A glutamate on a helix, with glutamines close by along the same stretch, marked the binding site on the target, an AAA ATPase from Bacillota.

Target sequence: MSTTFLLENYAKRLRLPAIKRVYKEMAHDAAERQIPYEEFLLALLEQEVQQRDANQIASRIKHAKFPSVKTLDQYEFSAIPSLNKPKLLQLARCEYIEKAENIMFIGNSGTGKTHLSIALGKEACHHGYSVQFWTAAKICNELMEAQSQKRILQLEKQWLKTDLIILDEVGFVPLSRTGAELLFQFCAVRYEKGSMIITSNLEFADWTQIFKDEQMTSALVDRLTHRAHIFAMNGDSYRFKQSIQRS

Starting nanobody: EVQLVESGGGVVQPGGSLRLSCAASGFKISEYTLYWYRQAAGIERELIASISYGGMGIYADSVKGRFTISRDNSENTMYLQMNSLRAEDTGLYYCVKGPQFFRKRKSNPAVWGQGTLVTVSS

In silico complex, binder last:
Amino acid sequence: MSTTFLLENYAKRLRLPAIKRVYKEMAHDAAERQIPYEEFLLALLEQEVQQRDANQIASRIKHAKFPSVKTLDQYEFSAIPSLNKPKLLQLARCEYIEKAENIMFIGNSGTGKTHLSIALGKEACHHGYSVQFWTAAKICNELMEAQSQKRILQLEKQWLKTDLIILDEVGFVPLSRTGAELLFQFCAVRYEKGSMIITSNLEFADWTQIFKDEQMTSALVDRLTHRAHIFAMNGDSYRFKQSIQRS
Amino acid sequence: EVQLVESGGGVVQPGGSLRLSCAASGFKISEYTLYWYRQAAGIERELIASISYGGMGIYADSVKGRFTISRDNSENTMYLQMNSLRAEDTGLYYCVKGPQFFRKRKSNPAVWGQGTLVTVSS
């Protein structure tokens, strides 16, 4: 029975697909470079570790449930000249996640708030952070269903252990009073414990339209903005200016 | 503080060559596995090359034989030599320091450069 046959069978049995794929070429290269046996073995194991890290990145992206593939380089920054591009690119380093800081994109529809939130969320997945993407309406419905099924505590634990929560389209549609109260509770538990990216077409003064209670709204906004990077997304885009000029 | 800075990107014709550099600060590159990733517009980011702790380069099938990863520990710099470039090699190229496997992510997180753009066009 050949060495090759045993190696490939053991790699299969031990679930080492990266080593099975690369060991022949790496053994040849190691022989040419006269690499010590321990260093060769380490290099093989590192290939398996790297493959598992890449699989974890793919899994984080899949489980985050992003609605599309968007990158920062695809965003047309010229559409909003006042947008601080250097600051946004710095946030792509994900240091805000380690500090449990928030990012907020507030402004007109069609200015790319969702695009930027997806791009930053995918960047976080690459940096090793868990991410969940929700629209405000969708999470409120899930919270109400979880309450009726007595799963609120389990959903709360899942929400708390996630490094980054993206809450998209806050204020795009009205929320039920119960849904708004549950969403407030879940946002509040993340205060100083986890990061959020929030997109909204409503200025903060108008958030009582979403949450139905002035005191609750004020408390939520105060907590969300305490340690936040806030971007005004009020477009001066060429397309927007041309449509206004025709009216 | 830990940083990676890519350079050497640019516009090149098909069949041409480029050498990318990744200058590291705040850590010794000799102590970590380092990676090159690339991202074409609208496509998920892909791993194209890695260099092990012992200096062995490993490549994705799409670049094998054309790209060579190397490092210079005295300059604390990793390199990617790209030869026989094709249109499909166009994209943003990132260098990455992975987390140490046996440490928690927060104590030794992955570090990414900002990327350098490579455009292969006629």

Residues are numbered sequentially along each chain, not by an antibody scheme. Every structure and outcome here came from computation, and none from an experiment.

That glutamate, target Glu46, began with a hydrogen bond to binder Thr33 in CDR1. CDR2 lay against target Met26, Leu42, Ala43 and Gln47, CDR3 reached target Asp163, and the framework met target Lys122, Glu123 and His126. Each step made one edit to the parent, the best design up to that point.

Step 1 changed Gly54 to Arg in CDR2, and the binder was predicted to bind the target no differently. The glycine had only grazed target Arg33 and Glu39, whereas the arginine rested against Glu39 and formed a salt bridge with it. The ion pair may only have repaid the cost of fixing a long, well-solvated side chain in place. The parent was kept.

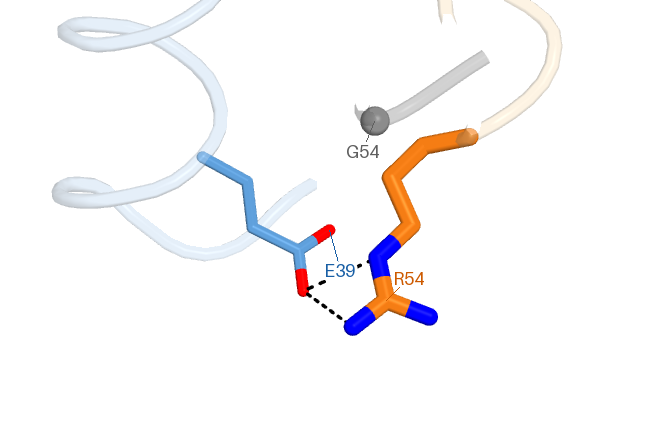
Gly54 to Arg beside target Glu39, with the old residue in gray, the new side chain in orange and the target's residues in blue. The close-ups each come from a single predicted structure, whose polar contacts are dashed; the text counts only contacts that most of the models share.

When step 2 introduced Arg105 to Leu in CDR3, the prediction was looser binding. The arginine had lain against target Tyr129 and paired with target Asp163. The variant could not be placed reliably, so its contacts were unknown, but losing the positive charge opposite the aspartate was a plausible cause. Arg105 stayed.

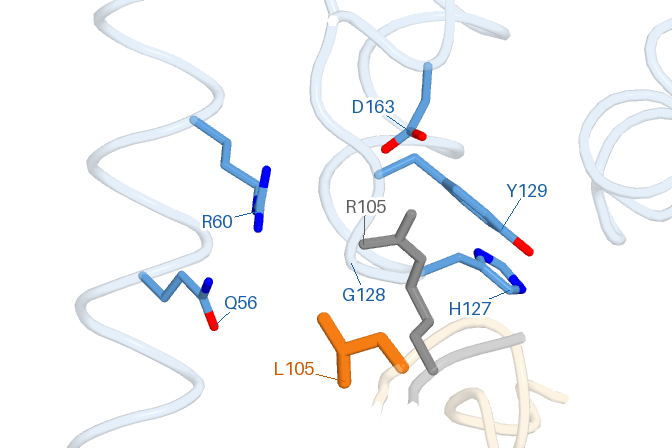
Arg105 to Leu, with target residues including Arg60, Tyr129 and Asp163.

The call for step 3, Tyr35 to Phe in CDR1, was that computed binding went down. The tyrosine had leaned on target Gln50, while the phenylalanine variant gave no trustworthy complex. Only the hydroxyl was removed, which suggested that it mattered on this polar surface. The edit was dropped.

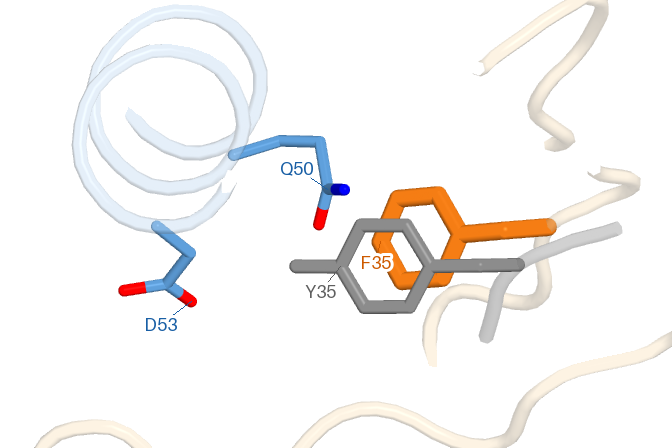
Tyr35 to Phe near target Gln50 and Asp53.

Judged against the parent, the step 4 variant, Ile58 to Phe in CDR2, had a firmer predicted hold. Both side chains sat against target Met26 and Gln47, and the broader ring may have fitted better, as aromatic rings often do beside methionine. Binder Ser50 also gained a hydrogen bond to target Gln50, and binder Met56 came to rest on target Asp29. This variant became the parent.

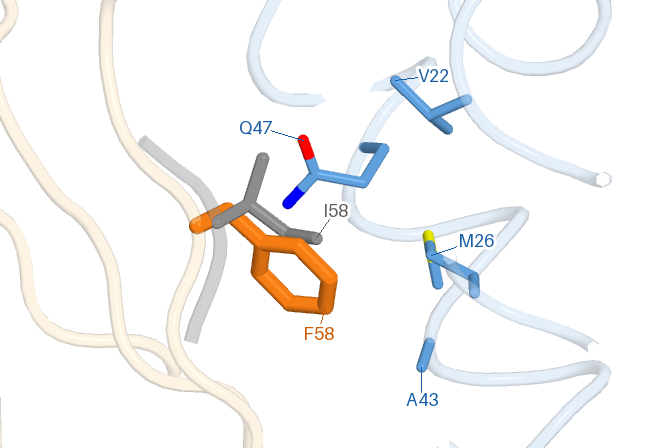
Ile58 to Phe among target Val22, Met26, Ala43 and Gln47.

As for Gly55 to Tyr in CDR2, step 5, the binder ended up with worse modelled binding. The glycine had brushed target Arg33. The tyrosine reached target Ala30 and Ala43, and binder Ser52 gained a hydrogen bond to target Glu46, but binder Phe58 came away from target Met26. Making room for the ring seemed to cost more than the new contacts returned, and Gly55 remained.

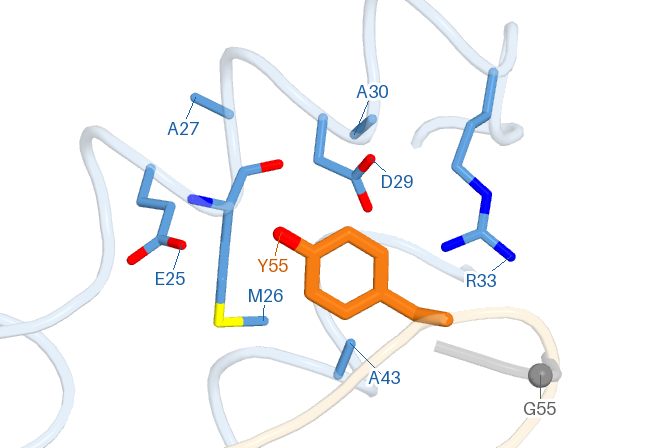
Gly55 to Tyr, with target residues including Met26, Ala30, Arg33 and Ala43.

In step 6, Ser107 to Ile in CDR3 made predicted binding far worse. The serine had made only a glancing contact with target Glu98, and no dependable arrangement emerged for the variant. So slight a contact did not explain so large a loss, though a branched, hydrophobic residue may have disturbed the loop. The edit was discarded.

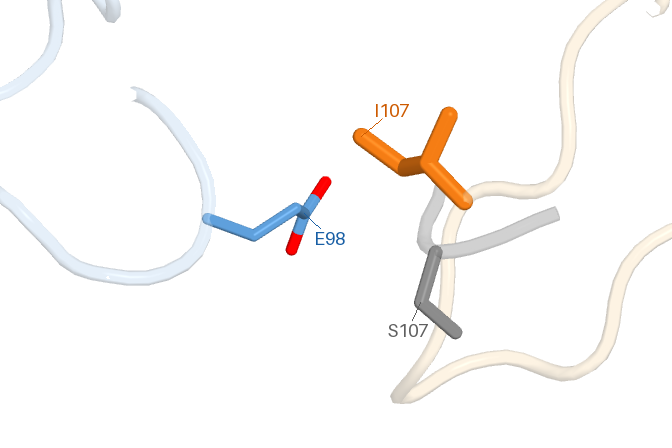
Ser107 to Ile near target Glu98.

Introducing Ala110 to Leu in CDR3 at step 7 gave tighter computed binding. The alanine had scarcely reached target His127, whereas the leucine settled against target Asp53. The longer side chain probably covered helix surface that a methyl group could not. Leu110 was carried forward with Phe58.

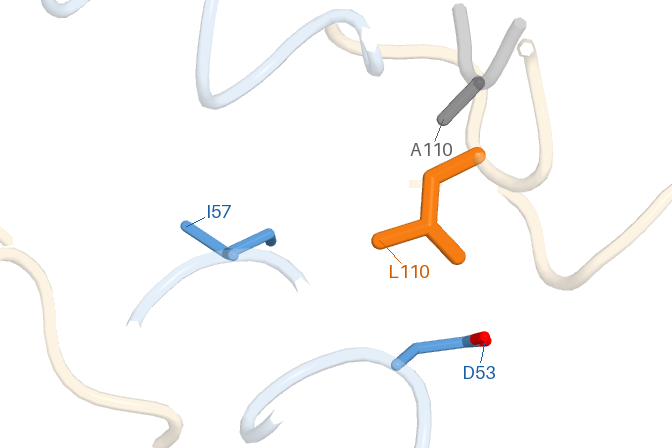
Ala110 to Leu beside target Asp53 and Ile57.

For step 8, Met56 to Phe in CDR2, the call was that predicted binding fell sharply. The methionine had nestled against target Asp29 and Ile35, but the variant's position on the target was uncertain. A rigid ring may not have fitted where a flexible chain did. The parent stood.

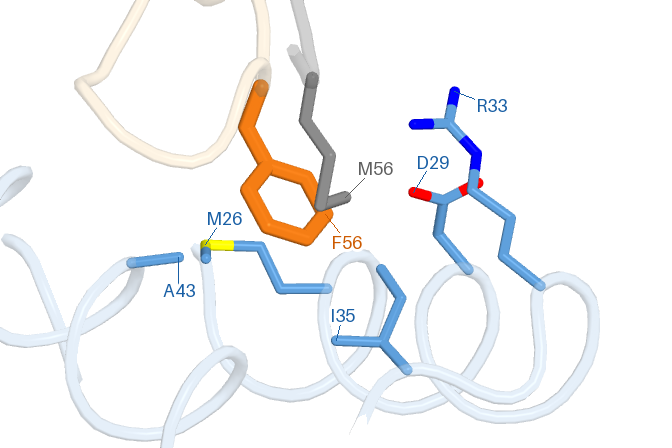
Met56 to Phe among target Met26, Asp29, Arg33, Ile35 and Ala43.

Compared with the parent, the step 9 variant, Ser52 to His in CDR2, had a far looser modelled hold. The serine had sat against target Ala43, and the histidine variant yielded no reliable binding geometry. Crowding between the imidazole ring and the helix was a likely reason. Ser52 was retained.

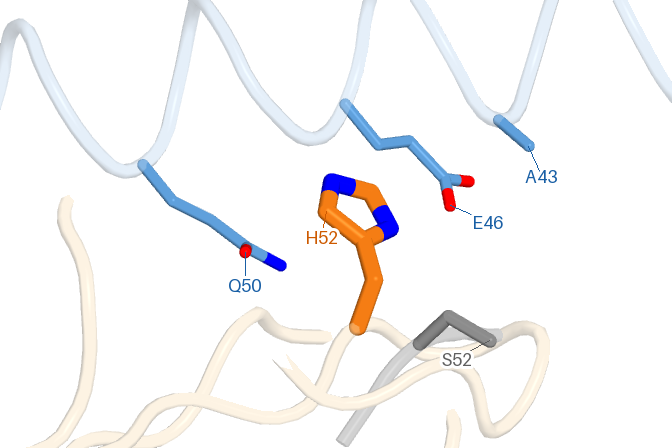
Ser52 to His near target Ala43, Glu46 and Gln50.

With Tyr53 to Arg in CDR2, step 10, the nanobody was expected to bind worse. The tyrosine had rested on target Leu42, with a backbone hydrogen bond to target Glu46. The arginine kept Leu42 and added a salt bridge to target Glu39, but that hydrogen bond disappeared. Binder Glu44 and Trp112 also lost their packing against target Val69 and His126, respectively, and binder Ser50 its hydrogen bond to target Gln50. Such scattered losses suggested that the whole binder had shifted. The edit was not kept.

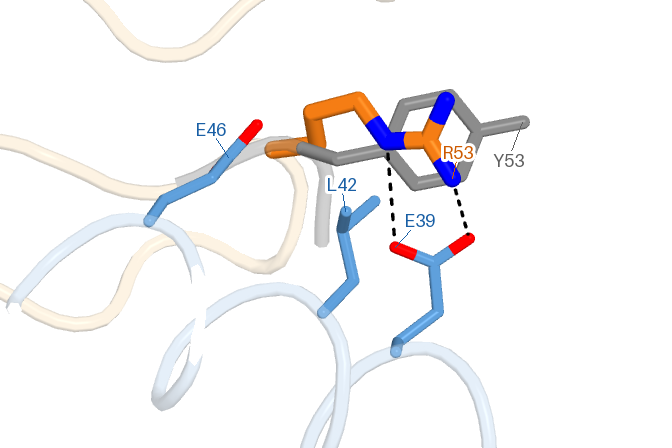
Tyr53 to Arg beside target Glu39, Leu42 and Glu46.

At step 11, Pro99 to Ser in CDR3 made the nanobody bind better in the prediction. The proline had pressed against target Val49, while the serine merely skimmed target Asp53. The contacts did not account for the gain; releasing proline's backbone constraint may have let the loop settle more comfortably. Ser99 joined Phe58 and Leu110 in the parent.

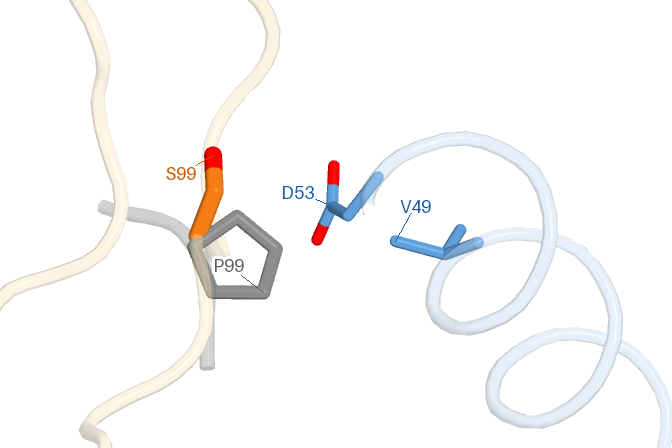
Pro99 to Ser near target Val49 and Asp53.

When step 12 brought in Lys104 to Arg in CDR3, computed binding held steady. Neither residue kept a lasting contact with the target, and the charge was unchanged, so there was presumably little to gain or lose. Lys104 stayed.

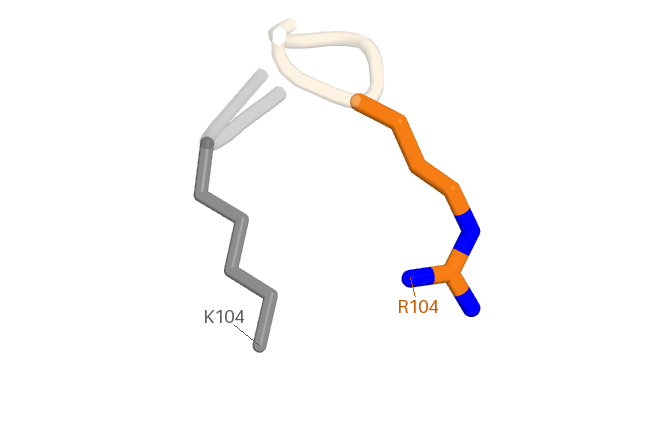
Lys104 to Arg, with the old binder laid onto the new pose and no target residue near enough to draw.

The call on step 13, Ser50 to Arg in CDR2, was that predicted binding went down. The serine had hydrogen-bonded to target Gln47 and Gln50. The arginine lay along both, kept the bond to Gln47, formed a salt bridge with target Glu46 and hydrogen-bonded to the backbone of target Ala43. Binder Phe58, however, lost its packing on Gln47, so the added bulk may have spoiled a better fit nearby. The parent was unchanged.

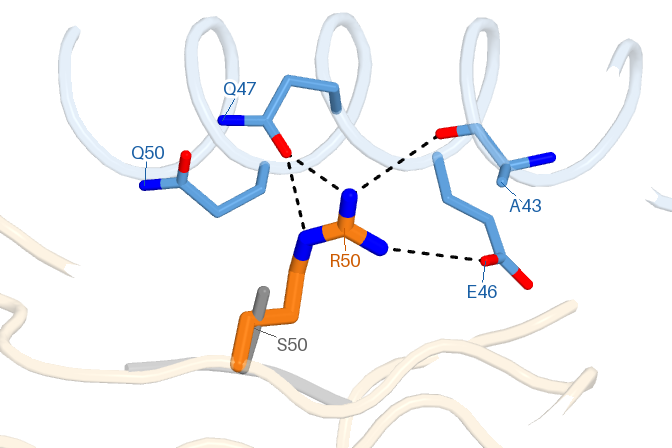
Ser50 to Arg among target Ala43, Glu46, Gln47 and Gln50.

Set against the parent, the step 14 variant, Ser52 to Asn in CDR2, had a looser computed hold. In this parent the serine lightly touched target Ala43 and Glu46. The asparagine pressed on Glu46, while the hydrogen bond from binder Ser50 to target Gln47 and the backbone one between binder Tyr53 and Glu46 were lost. As with histidine, the position seemed to have little room for a larger residue. The edit was dropped.

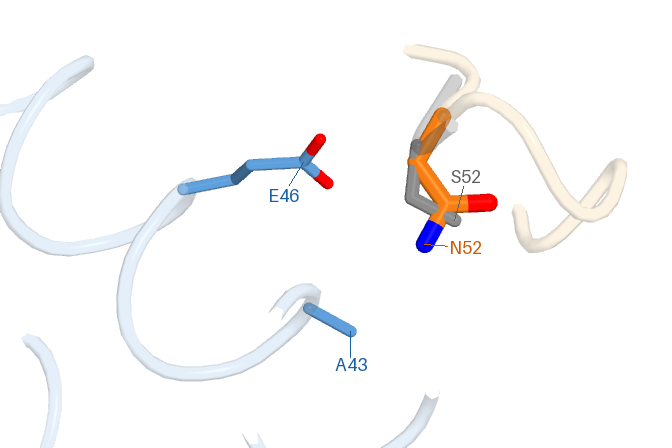
Ser52 to Asn beside target Ala43 and Glu46.

The best design combined Ile58 to Phe, Ala110 to Leu and Pro99 to Ser. It was predicted to bind far better than the start, with moderate confidence in the modelled interface.

Final nanobody: EVQLVESGGGVVQPGGSLRLSCAASGFKISEYTLYWYRQAAGIERELIASISYGGMGFYADSVKGRFTISRDNSENTMYLQMNSLRAEDTGLYYCVKGSQFFRKRKSNPLVWGQGTLVTVSS

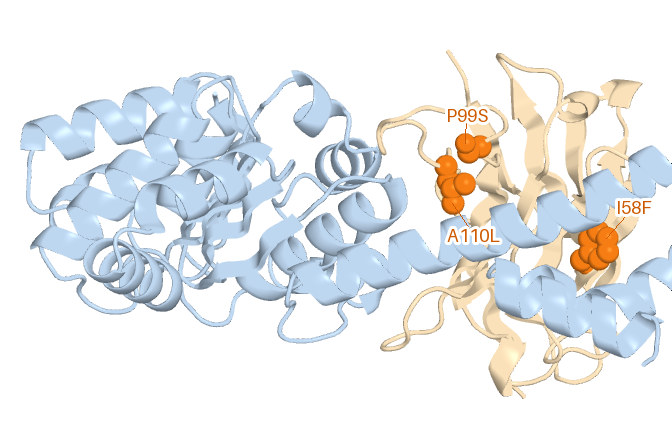
The whole final complex, with the target in pale blue, the binder in pale orange and the side chains that differ from the start as orange spheres.

Overall, the predictions favored hydrogen-bonding partners along the target's polar helix: binder Thr33 and Tyr53 at Glu46, Ser50 at Gln47 and Gln50, and the Tyr35 hydroxyl at Asp53. Around these they favored an aromatic ring at binder position 58 against target Met26 and Gln47, flexible methionine at 56, leucine at 110 against target Asp53, and serine over proline at 99. A positive charge near target Asp163 also appeared useful, supplied first by binder Arg105 and finally by Lys106. The framework, never edited, contributed salt bridges from Glu44, Arg45 and Lys64 to target Lys122, Glu123 and Glu25, respectively, and set Trp112 against target His126 and His127.

The predictions argued against enlarging binder Ser50, Ser52, Gly55 or Ser107, putting a ring at 56, or stripping the polar groups from Tyr35 and Arg105. New arginines paired with target Glu39 or Glu46 brought no predicted gain, so preserving the existing fit seemed to count for more than adding salt bridges.